The target is a bacterial acyl carrier protein, a small helical protein that carries growing acyl chains during biosynthesis. The binding site spanned two helical stretches and their adjoining loops, combining hydrophobic patches, exposed backbone and charged side chains.

Target sequence: MDAQTLHDKLTGVFRAVFGSDTLTVTDATTAADVEGWDSLAQINLVVGAEEAFAVRFAVAEIRALKDVGGFKALIATKIQAAGR

Starting nanobody (VHH) sequence: QVQLVESGGGLVQAGGSLRLSCAASGISLRFMIMAWYRQDPGKQRALVARIYLNGKAEYDDSVKGRFTISRDNAKNTVHLQMNSLKPEDTAVYYCNAYSLRDQRNYWGQGTQVTVSS

Folding the sequences together gives this model.
């Protein structure tokens, strides 16, 4: 999966979770940058990404994330590890 | 395979209420953006209500305050509570689901709602 396709698909997950069809994110986006990014939204983002990309994340991997760029890199790593 | 089955349509007098239901199978609604559309004869389907994963709902202006979309992830169903019905609400209503995984829309077969004066 190329980087732009991954970014666009992850943006779709954000939009579905936050209920906004116009929300955009960048690699530098953090929880502080997005209205409503609380603990429940975080859980829904993780589970939504697991569903959308057919991958699984460990708790430690999620806790280490600082921004959307890190999340994209983690997703890409998981997709590659699954032989996709 | 993903299937959506609508129910709850019928004939009702103006001012009355109906509750539409959409039962999903083959996928969990938790990961779907769910919607109700309506179709008038000779026209394209038009959005009536949409509900996102976080429960936030959007409505067409013509139904705000009268219709409520809700989801029940445990029962894998979506509902449209239709109150204060008007003859203008007469249409075929379709359940729609957008899958995050498949990046595509799924449609039910529709249920007729007829509101008499």
């Amino acid at each position: 999966m190329d980087a732009q396709t991954l970014h666009d698909k992850l943006t779709g997950v954000f939009r579905a979770v936050f209920g906004s069809d116009t929300l955009t994110v960048t690699d530098a986006t953090t929880a502080a940058d997005v209205e409503g990014w609380d603990s429940l939204a975080q859980i829904n983002l993780v589970v939504g990404a697991e569903e959308a990309f057919a991958v699984r994340f460990a708790v430690a991997e999620i806790r280490a994330l600082k921004d959307v760029g890190g999340f994209k890199a983690l997703i890409a790593t998981k997709i590659q590890a699954a032989g996709r | 395979q993903v299937q959506l089955v609508e129910s709850g349509g019928g004939l009702v007098q103006a001012g009355g209420s109906l509750r539409l239901s959409c039962a999903a199978s083959g996928i969990s609604l938790r990961f779907m953006i769910m919607a109700w559309y309506r179709q008038d004869p000779g026209k394209q389907r038009a959005l009536v209500a949409r509900i996102y994963l976080n429960g936030k709902a959007e409505y067409d202006d013509s139904v705000k305050g009268r219709f409520t979309i809700s989801r029940d992830n445990a029962k894998n169903t979506v509902h449209l509570q239709m109150n204060s019905l008007k003859p203008e609400d007469t249409a075929v209503y379709y359940c729609n689901a957008y899958s995050l995984r498949d990046q595509r829309n799924y449609w039910g077969q529709g249920t007729q709602v007829t509101v008499s004066s």

All structures and binding effects were predicted by evaluating modelled interfaces; none was measured. Numbering is sequential along each chain, without an antibody scheme. Each mutant was made from, and compared with, the best design so far, called the template. All swaps were in the binder.

## Mutant 1

Gln103Gly+Arg104Val altered CDR3, where Gln103 lay against target Lys9 and Arg104 had no stable partner. Predicted affinity declined sharply, and no reliable complex emerged. Glycine may have forfeited the side-chain contact and loosened the loop.

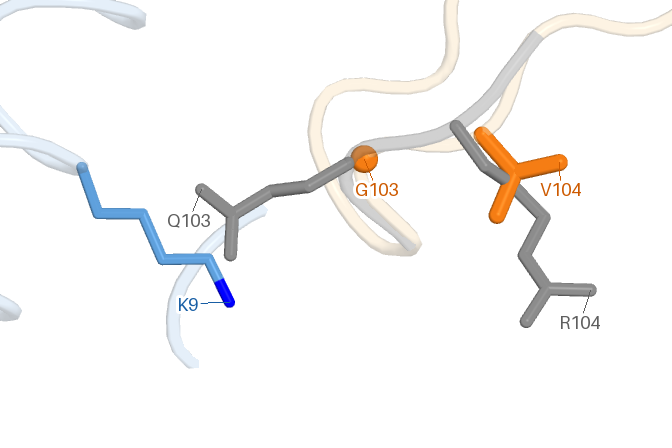
Gln103Gly+Arg104Val near target Lys9, with old side chains gray, new ones orange and target residues blue. In every panel, a dashed line is a polar contact in that particular model; the text goes by what most predictions agree on, which may be fewer bonds.

## Mutant 2

Ile33Leu+Asn54Glu replaced a CDR1 contact with target Ala16 and a CDR2 residue hydrogen-bonded to the backbone of target Val17 and Phe18. Introduced into the template, the pair produced a large predicted loss of binding. The pose became uncertain, possibly because glutamate cannot donate hydrogen bonds as asparagine does.

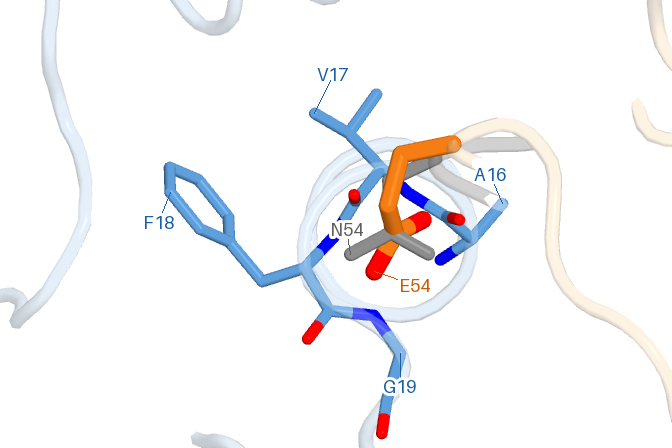
Asn54Glu beside target Ala16 through Gly19.

## Mutant 3

Phe31Tyr+Asn54Thr+Lys56Pro changed Asn54 again, along with Phe31, which rested on target Val47, Gly48 and Glu51, and Lys56, which hydrogen-bonded to the target Gly19 backbone. The combination was likely a major setback for predicted binding. No dependable pose remained; threonine and proline may have disrupted CDR2's backbone recognition.

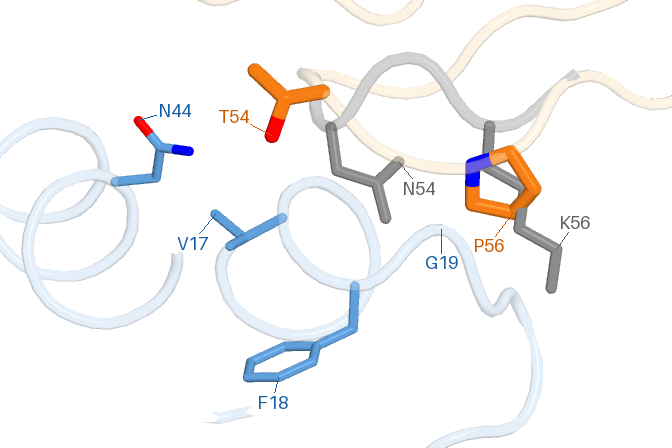
Asn54Thr+Lys56Pro overlaid on the template's pose, near target Val17, Phe18 and Gly19.

## Mutant 4

Ile33Phe+Tyr52Arg replaced two residues touching target Ala16, with Tyr52 also covering target Gly19. The model marked this as probably a much worse binder and could not place it reliably. Phenylalanine may have crowded this close fit, while arginine removed an aromatic face.

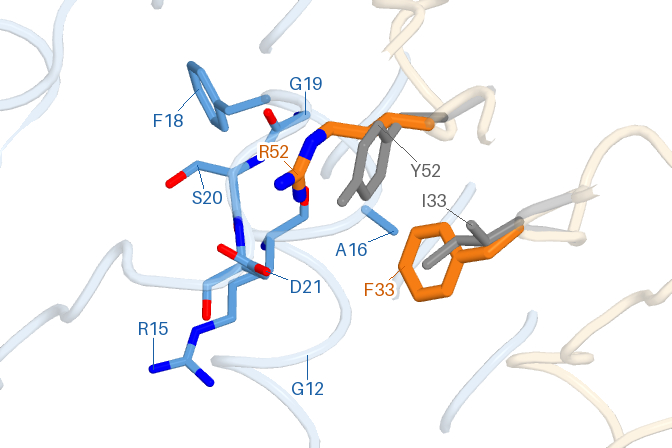
Ile33Phe+Tyr52Arg overlaid on the template's pose, near target Arg15, Ala16 and Gly19.

## Mutant 5

Phe31Ile+Asn54Ser+Arg101Gly altered all three CDRs: Phe31 at the target's Val47 patch, Asn54 at its Val17 and Phe18, and Arg101, whose backbone hydrogen-bonded to target Lys9. Computed affinity fell steeply, leaving no trustworthy pose. Smaller side chains may have weakened several anchors at once.

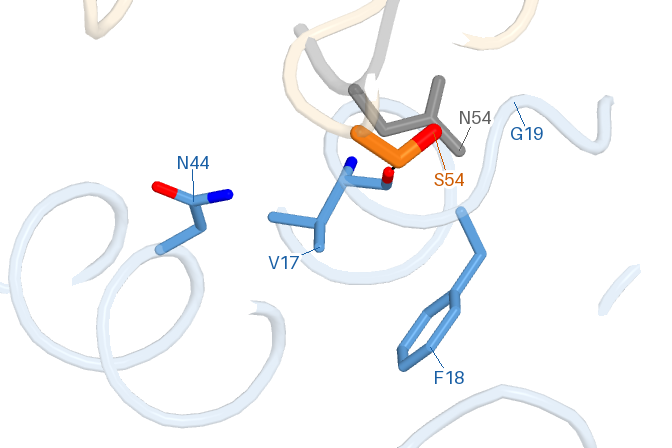
Asn54Ser near target Val17, Phe18 and Gly19.

## Mutant 6

Gln103Glu changed only the CDR3 residue lying against target Lys9. It produced a predicted gain in binding and became the template. Glu103 kept the contact and added a salt bridge to that lysine. Because glutamate and glutamine are nearly the same shape, charge complementarity was the likely cause.

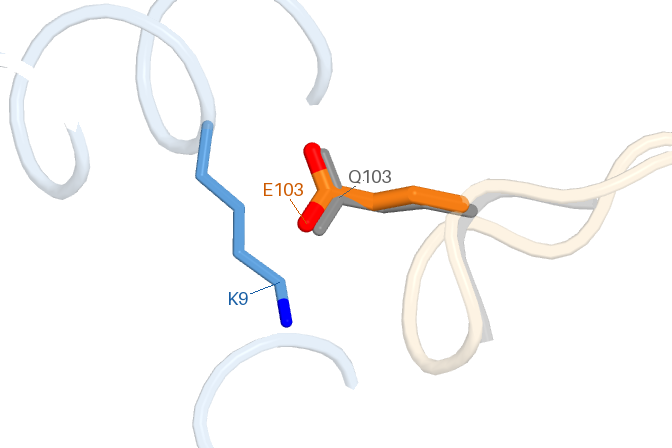
Gln103Glu beside target Lys9.

## Mutant 7

Tyr52Asn+Leu53Trp+Lys56Leu remodelled CDR2. Tyr52 and Lys56 had contacted target Gly19, while Leu53 touched target Ala16 and Val17 and shared a backbone hydrogen bond with Ala16. The set was likely a severe setback for modelled binding, with no convincing complex. Tryptophan's bulk may have prevented the two backbones from meeting.

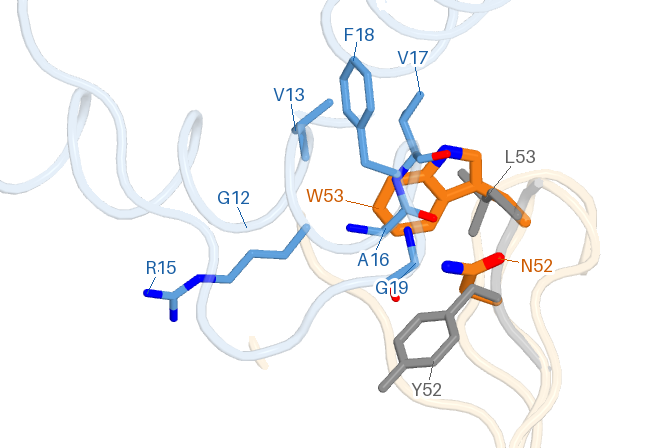
Tyr52Asn+Leu53Trp overlaid on the template's pose, near target Ala16, Val17 and Gly19.

## Mutant 8

Leu100Lys+Arg101Asp changed CDR3. Leu100 touched target Ala16, and in this template Arg101 engaged target Glu51 through a salt bridge and a hydrogen bond to its backbone, besides bonding to target Lys9. Predictions indicated a far poorer binder whose placement was unresolved. Aspartate could repel Glu51, and lysine brought charge to a nonpolar contact.

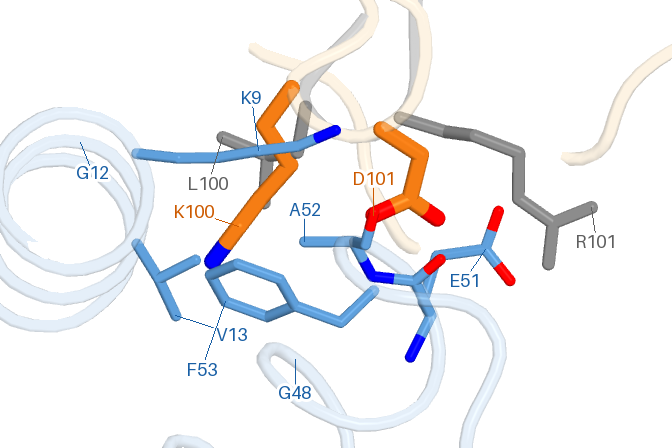
Leu100Lys+Arg101Asp overlaid on the template's pose, near target Lys9, Glu51 and Ala52.

## Mutant 9

Arg30Leu+Tyr52Glu+Arg101Lys replaced Arg30, which grazed target Val47, Tyr52 over target Ala16 and Gly19, and Arg101 at target Lys9 and Glu51. Predicted affinity dropped heavily, and no reliable pose was found. Lysine retained the charge but perhaps not arginine's hydrogen bonds, and Glu52 may have been repelled by target Asp21.

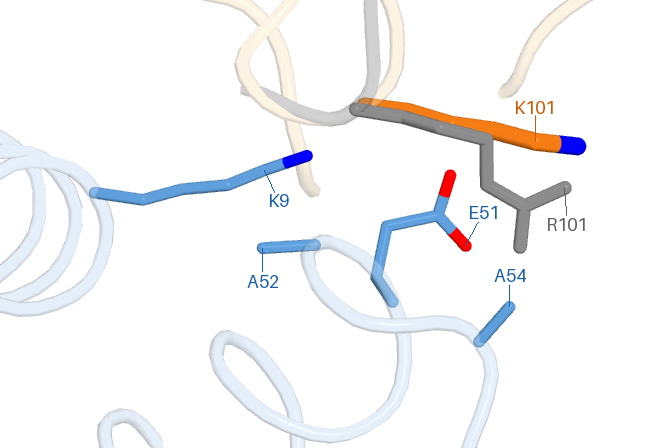
Arg101Lys overlaid on the template's pose, near target Lys9 and Glu51.

## Mutant 10

Phe31Leu alone shrank the CDR1 side chain touching target Val47 and Glu51. It produced a large predicted loss of binding, although leucine kept both contacts. Binder Arg30 and Tyr52 gained hydrogen bonds to target Asn44 and Asp21, respectively. Binder Arg101 settled against target Glu51 but lost its bond to that residue's backbone. These shifts did not clearly explain so large a decline.

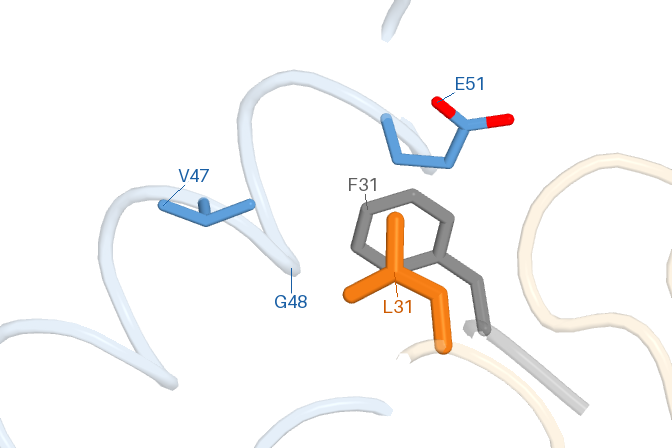
Phe31Leu beside target Val47, Gly48 and Glu51.

## Mutant 11

Phe31Leu+Tyr52Trp+Asn105Asp combined the same CDR1 swap with changes at Tyr52, over target Ala16 and Gly19, and Asn105, which had no persistent partner. The set was likely an improvement in predicted binding, and all three swaps entered the template.

Leu31 kept its contacts, and Asp105 made no steady ones. Trp52 additionally covered target Arg15, Ser20 and Asp21, and binder Arg50 gained a salt bridge to Asp21. Since Phe31Leu alone had fared badly, the gain probably depended on its companions. The broader indole ring is a plausible contributor, but it was not tested separately.

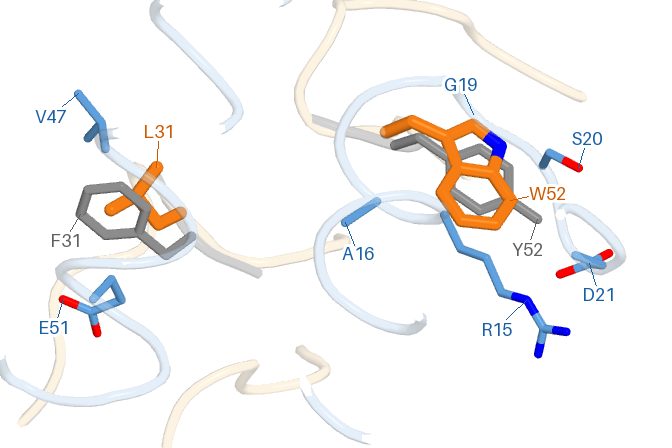
Phe31Leu+Tyr52Trp with target Arg15, Ala16, Gly19 through Asp21, Val47 and Glu51.

## Mutant 12

Trp52Asp+Glu58Thr+Arg101Glu replaced that indole, a glutamate close to the like-charged target Asp21, and the arginine paired with target Glu51. The model rated this a much weaker binder, without a credible pose. Any relief at position 58 was probably outweighed by lost packing and new acids facing Asp21 and Glu51.

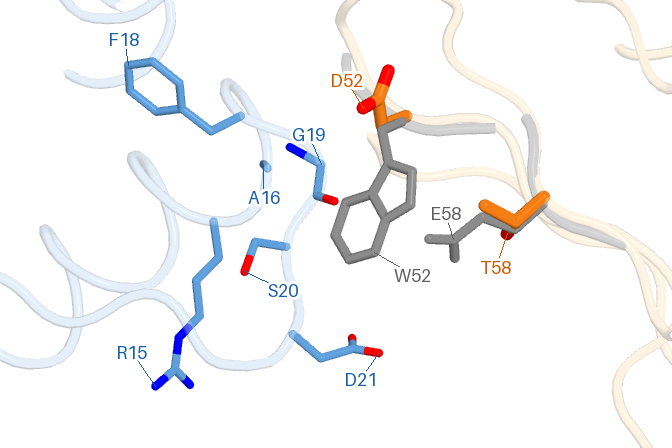
Trp52Asp+Glu58Thr overlaid on the template's pose, near target Arg15, Gly19 and Asp21.

## Mutant 13

Arg101Pro alone changed the residue bonded to target Lys9 and Glu51 and resting on target Ala54. Expected affinity declined sharply, and the binding mode became uncertain. Proline cannot form the salt bridge and also constrains the backbone, so either effect could have unseated CDR3.

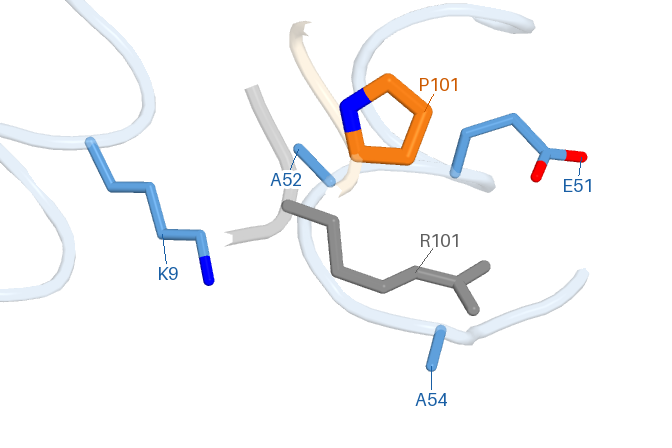
Arg101Pro near target Lys9, Glu51 and Ala54.

## Mutant 14

Glu58Asp+Arg104Leu altered the acid near target Asp21 and a CDR3 residue without steady contacts. The pair produced a predicted gain in binding and was carried forward. Asp58 remained near Asp21, Leu104 found no partner, and binder Leu100 lost a contact with target Val13. The contacts left the gain unexplained.

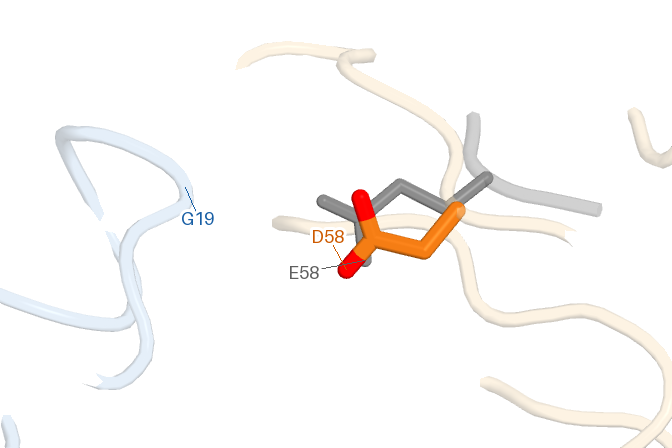
Glu58Asp near target Gly19.

## Mutant 15

Ser28Thr+Leu29Val+Met32Ala changed three CDR1 residues, none in sustained contact with the target. The set was likely an improvement in computed binding and became the template. The new residues also made no lasting contact, and binder Asn54 lost its hydrogen bond to target Phe18. Any benefit was presumably indirect, perhaps through loop shape.

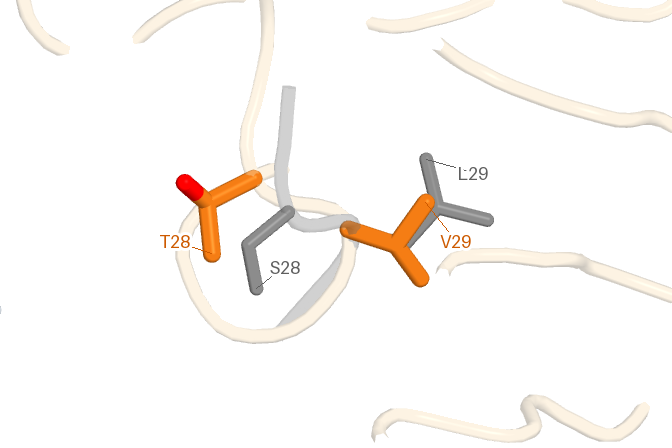
Ser28Thr+Leu29Val, with no target residue close enough to draw.

## Mutant 16

Trp52Arg+Leu100Gln replaced the indole spanning the target's Gly19 loop and the leucine now touching target Ala52. Predictions pointed to a far worse binder with no settled pose. Both swaps exchanged hydrophobic surface for polar groups, and arginine may also have been repelled by target Arg15.

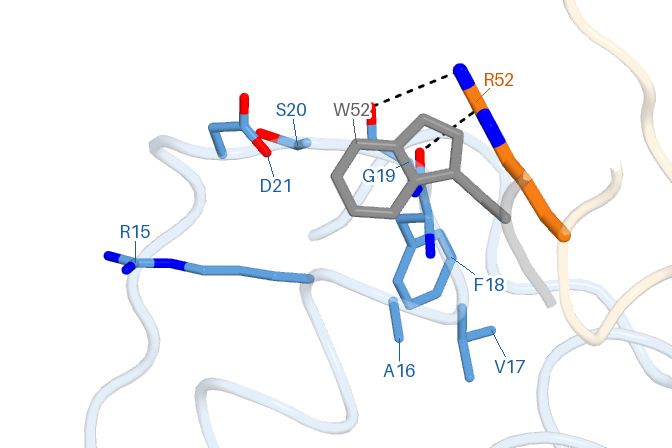
Trp52Arg near target Arg15, Ala16, Gly19 and Asp21.

## Final design

Mutant 15 was the best overall, combining the swaps of mutants 6, 11, 14 and 15. Its interface was modelled with confidence, and its predicted binding far exceeded that of the starting nanobody.

Final sequence: QVQLVESGGGLVQAGGSLRLSCAASGITVRLAIMAWYRQDPGKQRALVARIWLNGKADYDDSVKGRFTISRDNAKNTVHLQMNSLKPEDTAVYYCNAYSLRDELDYWGQGTQVTVSS

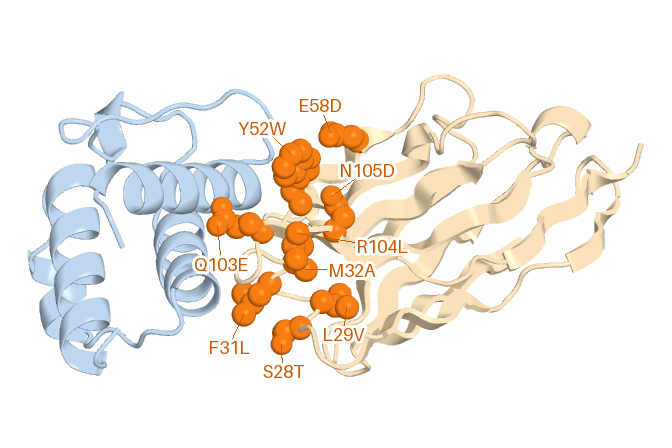
The final complex, with the target pale blue, the binder pale orange and side chains differing from the start as orange spheres.

The predictions favored complementary charges in CDR3: Glu103 against target Lys9 and Arg101 against target Glu51, the two positions best supported by single swaps. In CDR2, they favored a broad aromatic at position 52 over the target's Gly19 loop, with Arg50 pairing with target Asp21 and Leu53, Asn54 and Lys56 hydrogen-bonding to target backbone.

In the favored design, aliphatic side chains completed the interface, with Ile33 on target Ala16, Leu100 on target Ala52 and Leu31 on target Val47, while Arg30 hydrogen-bonded to target Asn44. Leucine at 31 was favored only alongside other swaps.

The predictions argued against replacing Arg101 or introducing Phe31Leu alone. They also disfavored charged or small polar residues at position 52, polar residues at 100 and replacement of Asn54, although those swaps were only tested in combinations.